A helical minibinder against phosphoribosyl-ATP pyrophosphohydrolase

The starting design was a 67-residue minibinder that laid two helices against its target, phosphoribosyl-ATP pyrophosphohydrolase from Neisseriales.

Target: MSRDRFVTDRHAFMAAAGEPQPQSPVFRPQQLPMWETMLAEELAELREAIDHYRAVDPNDADALAAAQAEFCAEGCDAINVLVGLMISQGLPIDAMADAIHAANMAKCVDGHMVRRDDGKILKPAGWQPADKLGVILAARQRQMEKAQG

Starting design: MKTLQERKLERRLERARFYAEEYENSDGEYARAAAYAFKDSSSGLLSNFELSDEDREEFEELLRKIR

The two are predicted to dock like this:
């Protein structure tokens, strides 16, 4: 079933581009410098798009829409590079995102987040952070089970 | 005087050419990542910009070569 649209779509694009997609966490450090370069380039374009957006005349509807399109598009491009980077190392993005989201939503008490005077969200009693290592270990275990069966 | 869109296109062309050069001048996993970076940037170029016939032919030939 579809998980995250960015992750699903990026898997499809990387497959079409002939890029191997590891099925479980792997360690491929020689790929990282190029992925870091790609990310740096996209973040620079996103920064430029934000600078342009910040400076737009809001009374010029065409200019505003064009600036919003550029900002949104560069944001999506940056997300795509981050997703691709993690996919290239076989990292379980969906499971990790689910675990982090669940921990964040568990900070709600009676449907509300409780805040300090400085705006920091306080955690309720018994709150637990995401088990990030467990997500990785579970992904490894699932792949080992598939390889045996 | 070049427009903002013309300057953006020039930067995107230079970036894609950089990735192709990194592929040509390297090997192993780094070159594989560079090939992917080239394919990703070239796909965006060919899809989202009005390229000259010369530039279009350049990138289509590079896409056939870089697998």
């Amino acid at each position: 079933m579809s998980r995250d649209r960015f992750v699903t779509d990026r898997h499809a694009f990387m497959a079409a581009a002939g890029e191997p997609q590891p099925q479980s966490p792997v360690f491929r450090p020689q790929q990282l410098p190029m992925w870091e370069t790609m990310l740096a380039e996209e973040l620079a374009e996103l920064r430029e798009a934000i600078d342009h957006y910040r400076a737009v005349d809001p009374n010029d509807a065409d200019a505003l829409a064009a600036a919003q399109a550029e900002f949104c598009a560069e944001g999506c491009d940056a997300i795509n590079v981050l997703v691709g980077l993690m996919i290239s190392q076989g990292l379980p993005i969906d499971a990790m995102a689910d675990a982090i989201h669940a921990a964040n939503m568990a900070k709600c008490v009676d449907g509300h987040m409780v805040r300090r005077d400085d705006g920091k969200i306080l955690k309720p009693a018994g709150w637990q952070p995401a088990d990030k290592l467990g997500v990785i270990l579970a992904a490894r275990q699932r792949q080992m089970e598939k390889a045996q069966g | 005087m070049k427009t903002l869109q013309e300057r953006k296109l020039e930067r995107r062309l230079e970036r894609a050419r950089f990735y192709a050069e990194e592929y040509e001048n390297s090997d192993g996993e780094y070159a594989r990542a560079a090939a992917y970076a080239f394919k990703d940037s070239s796909s965006g170029l060919l899809s989202n910009f009005e390229l000259s016939d010369e530039d279009r032919e350049e990138f289509e030939e590079l896409l056939r070569k870089i697998r």

On the binder's first helix, Lys8, Arg11, Arg12 and Arg15 formed salt bridges with target glutamates. On its second, Tyr30, Ala33, Ala34, Tyr36 and Ala37 covered a largely hydrophobic patch around the target's Met34 and Met38. All structures and outcomes here were computed, with each predicted complex judged at its interface, and none was measured.

The first mutant, L4Y+A33V, was a better predicted binder than the start. Binder Leu4 had made no lasting contact, whereas tyrosine lay against target Glu48, Ala49, His52 and Glu70. Binder Val33 kept alanine's contacts with target Gln31 and Met34 and added Trp35. Either gain in packing may have helped, and this mutant became the parent sequence.

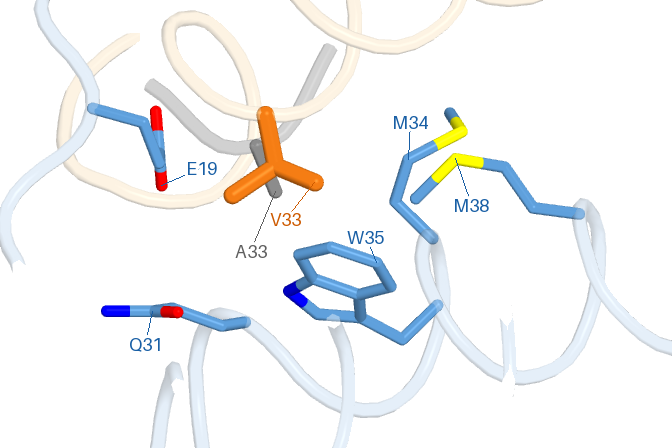
A33V near target Gln31, Met34 and Trp35, with the old side chain gray, the new one orange and target residues blue. Here and below, any dashes link polar atoms that lie close in one sampled model; some don't hold up in repeat predictions, and the text doesn't count them.

K8L+V33Q was predicted to impair binding. Leucine at binder position 8 touched target Glu45 but gave up lysine's salt bridges to Glu70 and Glu74. Binder Gln33 hydrogen-bonded to the backbone of target Gln31 but lost Trp35. Both exchanges may have been costly, and the parent sequence stayed.

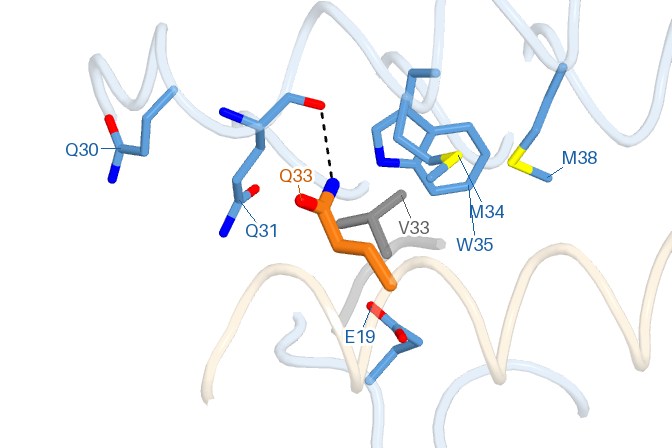
V33Q beside target Gln31, Met34 and Trp35.

R32K alone gave weaker predicted binding. The binder's arginine had paired with target Glu19 and rested against Pro20, while lysine only grazed Glu19. Since the charge was unchanged, arginine's reach and broad guanidinium group probably mattered.

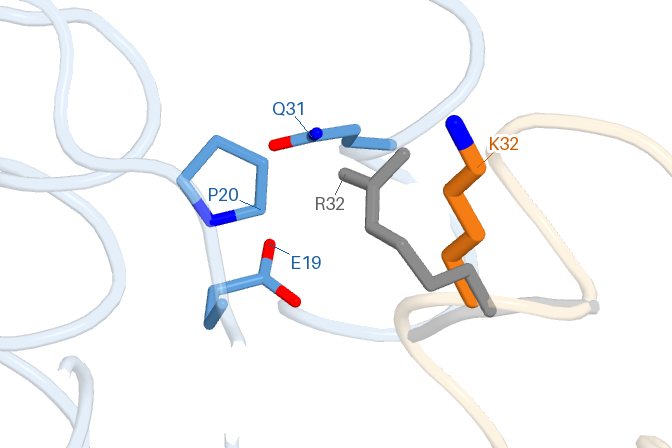
R32K beside target Glu19 and Pro20.

E22R+V33H was strongly disfavored by the calculation. Binder Arg22 made little of glutamate's contact with target Met34, and His33 kept Met34 and Trp35 but lost Gln31. Binder Arg11 and Arg12 also lost salt bridges, so the bulkier residues may have shifted the whole fit.

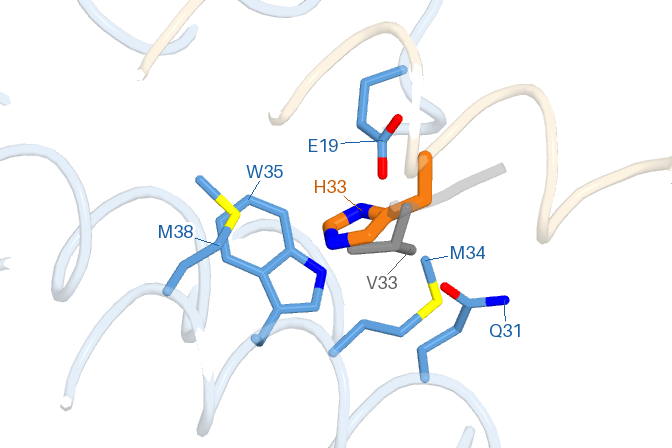
V33H among target Gln31, Met34 and Trp35.

Y30P+A37M was a far poorer predicted binder, and it could not be placed reliably on the target. Binder Tyr30 had covered target Pro33 and Met34, and Ala37 had sat against Met34 and Met38. Proline may have disturbed the helix, or methionine may have lacked room.

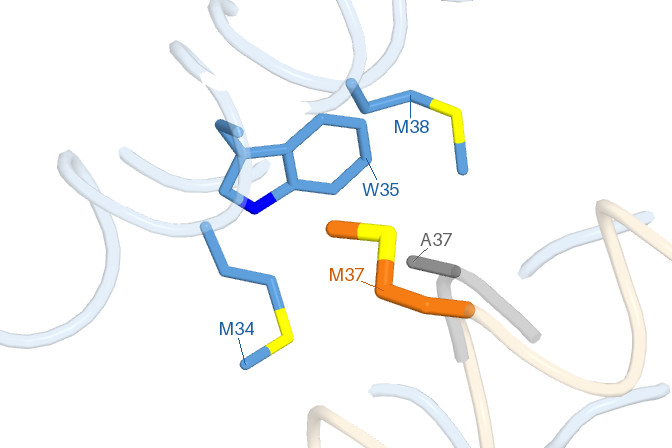
A37M with target Met34, Trp35 and Met38.

Y4N+R32L was predicted to destabilize the complex greatly. Asparagine at binder position 4 barely reached target His52, giving up the ring's broad contact. Binder Leu32 could not form the salt bridge to target Glu19 and also lost Pro20. Both helices thus lost a hold.

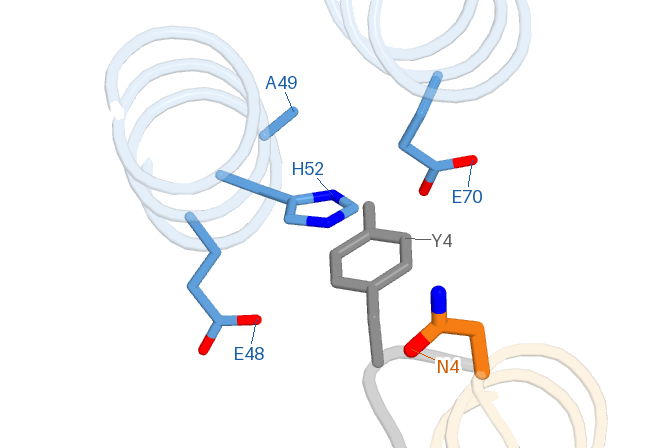
Y4N facing target Glu48, Ala49, His52 and Glu70.

With R11Q+E29D, predicted binding was weaker. Binder Gln11 offered target Glu48 a hydrogen bond in place of a salt bridge and no longer lay along Glu45. The shorter Asp29 of the binder lost glutamate's pairing with target Arg28 and only brushed Gln31. Either lost ion pair could explain the result.

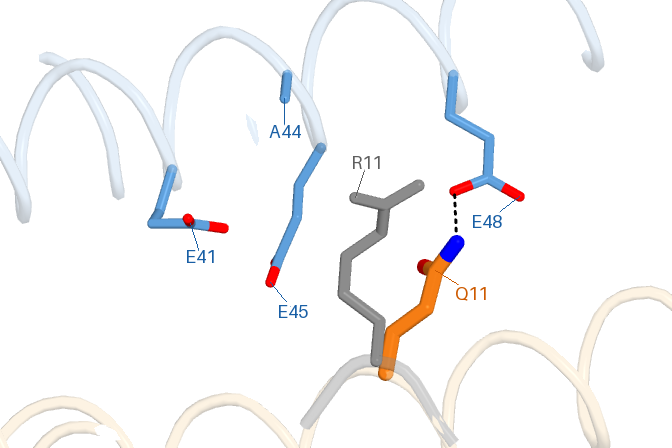
R11Q near target Glu45 and Glu48.

E29Y+Y36V was predicted to impair binding severely, and its position on the target was uncertain. Binder Tyr36 had hydrogen-bonded to target Arg10 and nestled among Phe13, Met14, Ala17, Glu19, Trp35 and Met38, a space valine seemed too small to fill. Binder position 29 also lost the charge that had paired with target Arg28.

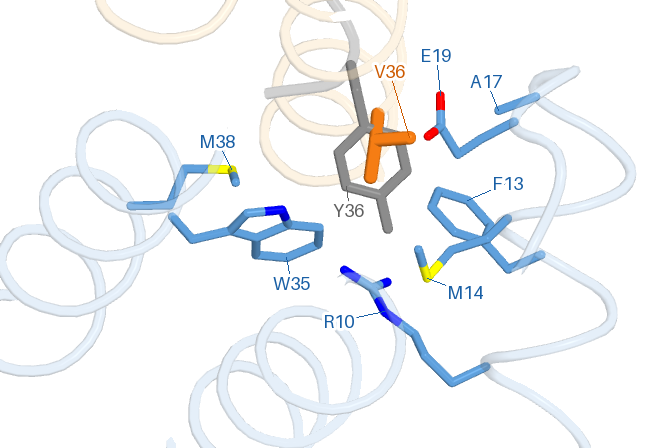
Y36V amid target Arg10, Phe13, Met14, Trp35 and Met38.

Q5R+S42Y was favored by the calculation. Binder Gln5 had scarcely met target Glu70, whereas arginine formed a salt bridge with it. Neither serine nor tyrosine at binder position 42 held a steady contact. The added charge was the likelier explanation, though it was not tested alone, and both mutations entered the parent sequence.

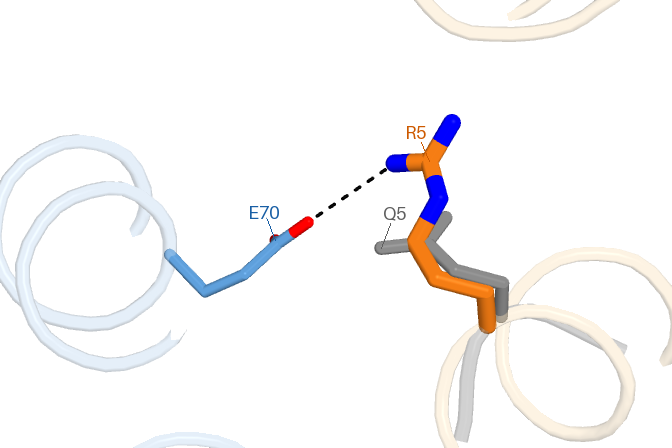
Q5R next to target Glu70.

R15M was predicted to improve binding. Binder Arg15 had formed a salt bridge with target Glu42 and a hydrogen bond to the backbone of Glu41, while methionine simply rested against Glu41. However, binder Arg12 now paired with Glu41, and Tyr19 hydrogen-bonded to it. Removing one of several crowded positive charges may have freed these neighbors to engage. The parent sequence now carried Met15.

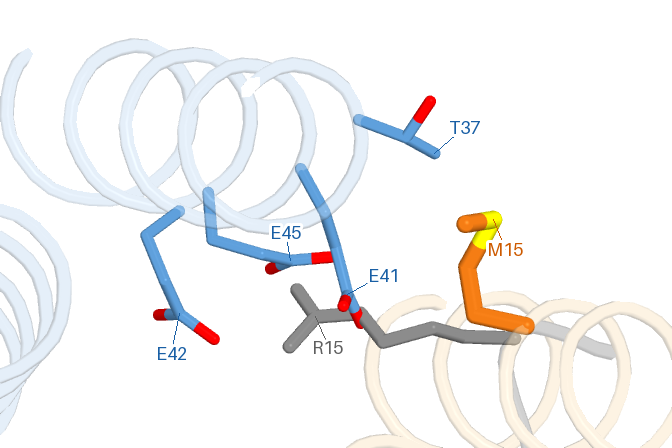
R15M beside target Glu41 and Glu42.

Y36N made predicted binding much weaker. The binder's asparagine hydrogen-bonded to target Glu19 and the backbone of Ala17, but abandoned Phe13, Met14, Trp35 and Met38. This single mutation suggested that new polar bonds could not replace a ring filling that hydrophobic pocket.

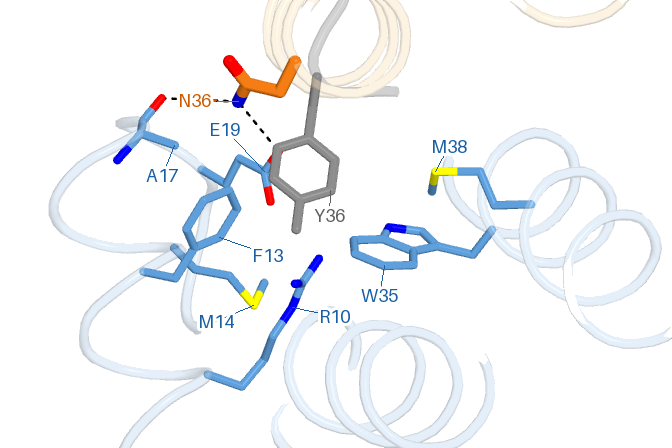
Y36N among target Phe13, Met14, Ala17, Glu19, Trp35 and Met38.

The calculation heavily disfavored R11S+R32I. Binder Ser11 reduced the salt bridge with target Glu45 to a hydrogen bond and lost Glu48. Binder Ile32 hardly reached target Glu19 and left Pro20. Short, neutral side chains seemed ill suited to these acidic partners.

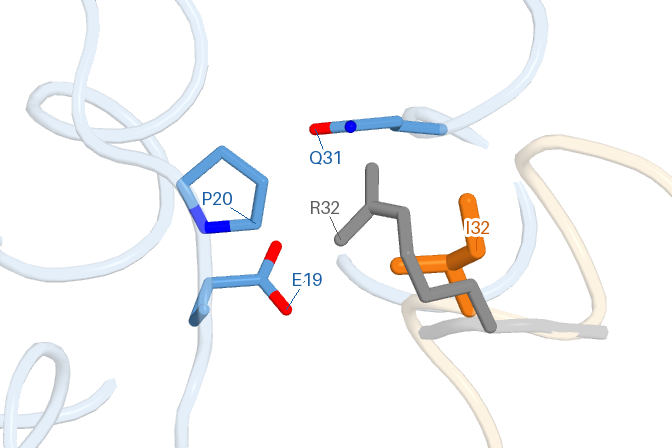
R32I near target Glu19 and Pro20.

R11K+R12L was a much poorer predicted binder, with no trustworthy bound arrangement. Binder Arg12 had formed salt bridges with target Glu41, Glu42, Glu74 and Asp77, which leucine could not do. That was the likelier cause, although lysine at binder position 11 might also have paired less well with target Glu45.

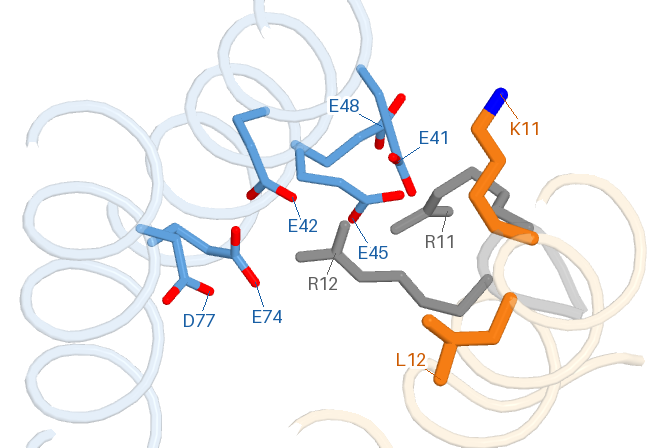
R12L and R11K laid onto the earlier design's pose, with target Glu41, Glu42, Glu45, Glu48, Glu74 and Asp77.

A34M was predicted to destabilize the complex markedly. The binder's new methionine touched the target's Met34, as alanine had. But binder Tyr19 and Glu22 lost that same target residue, and Tyr30 lost target Pro33. The larger side chain apparently wedged its neighbors away.

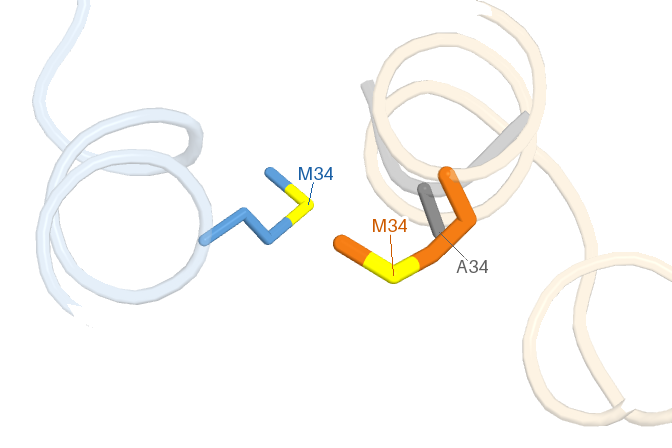
Binder mutation A34M against the target's Met34.

R5L+M15K was disfavored by the calculation. Binder Leu5 touched target Glu70 without arginine's salt bridge. Binder Lys15 regained a salt bridge to target Glu42, but Arg12 and Tyr19 lost their bonds to Glu41. This echoed the earlier arginine at position 15, though the two mutations could not be separated.

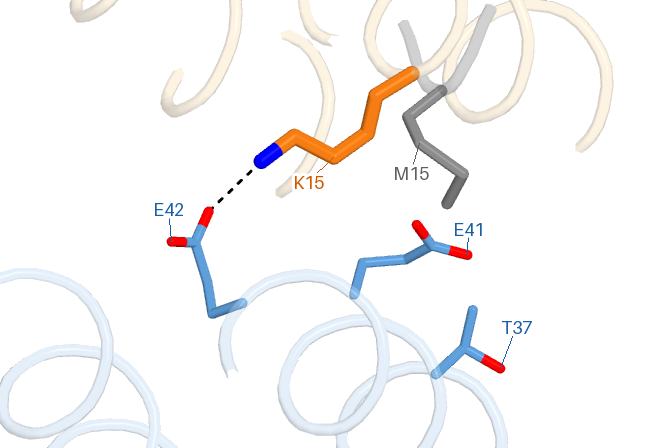
M15K beside target Thr37, Glu41 and Glu42.

For Y30N+R32P, predicted binding was weaker. Binder Asn30 only skimmed target Gln30 and Met34, where tyrosine had covered Pro33 and Met34. Binder Pro32 gave up the salt bridge to target Glu19 and the contact with Pro20, and may also have strained the helix.

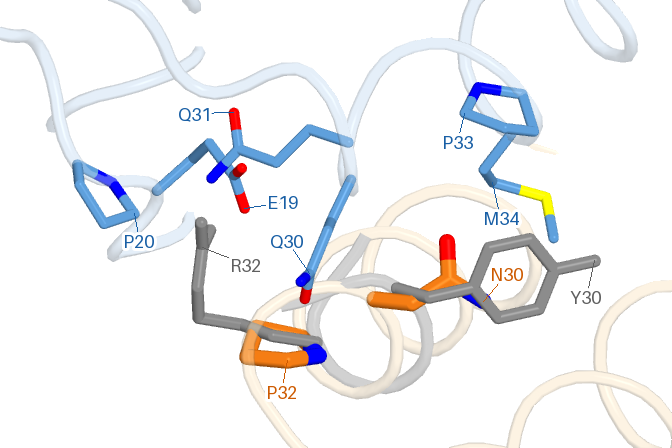
Y30N and R32P near target Glu19, Pro20, Gln30, Pro33 and Met34.

The best design overall carried L4Y+Q5R+R15M+A33V+S42Y. It was a far better predicted binder than the start, with a confidently modelled interface.

Final design: MKTYRERKLERRLEMARFYAEEYENSDGEYARVAAYAFKDSYSGLLSNFELSDEDREEFEELLRKIR

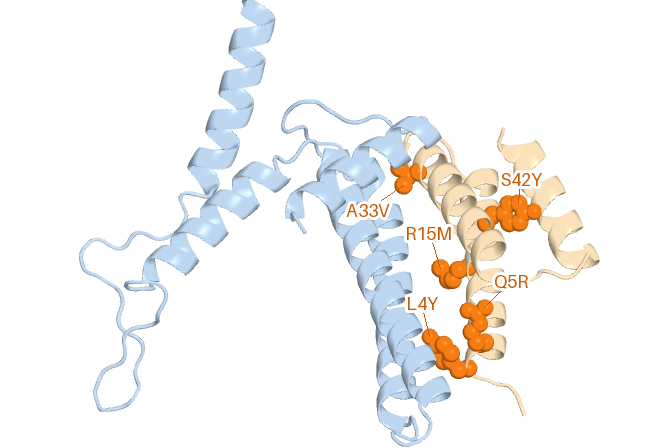
The whole final complex, with the target pale blue, the binder pale orange and side chains that differ from the start as orange spheres.

The predictions favored a binder matched to both the acidic and the hydrophobic parts of this target. Along the first helix, that meant positive side chains at binder positions 5, 8, 11 and 12, with Arg12 central to the acidic cluster, and tyrosine at 4 beside target His52. Position 15 did better with neutral methionine than with arginine, which appeared to leave target Glu41 available to binder Arg12 and Tyr19.

Along the second helix, they favored tyrosine at binder position 36 in the pocket by target Phe13, Trp35 and Met38, and arginine at 32 reaching target Glu19. Around the target's Met34, they preferred a small alanine at binder position 34 and, on the evidence of paired mutations only, Tyr30, Val33 and Ala37. The changes to avoid were added bulk in that tight patch, small polar replacements for the contacting tyrosines, and swapping Arg32 even for lysine.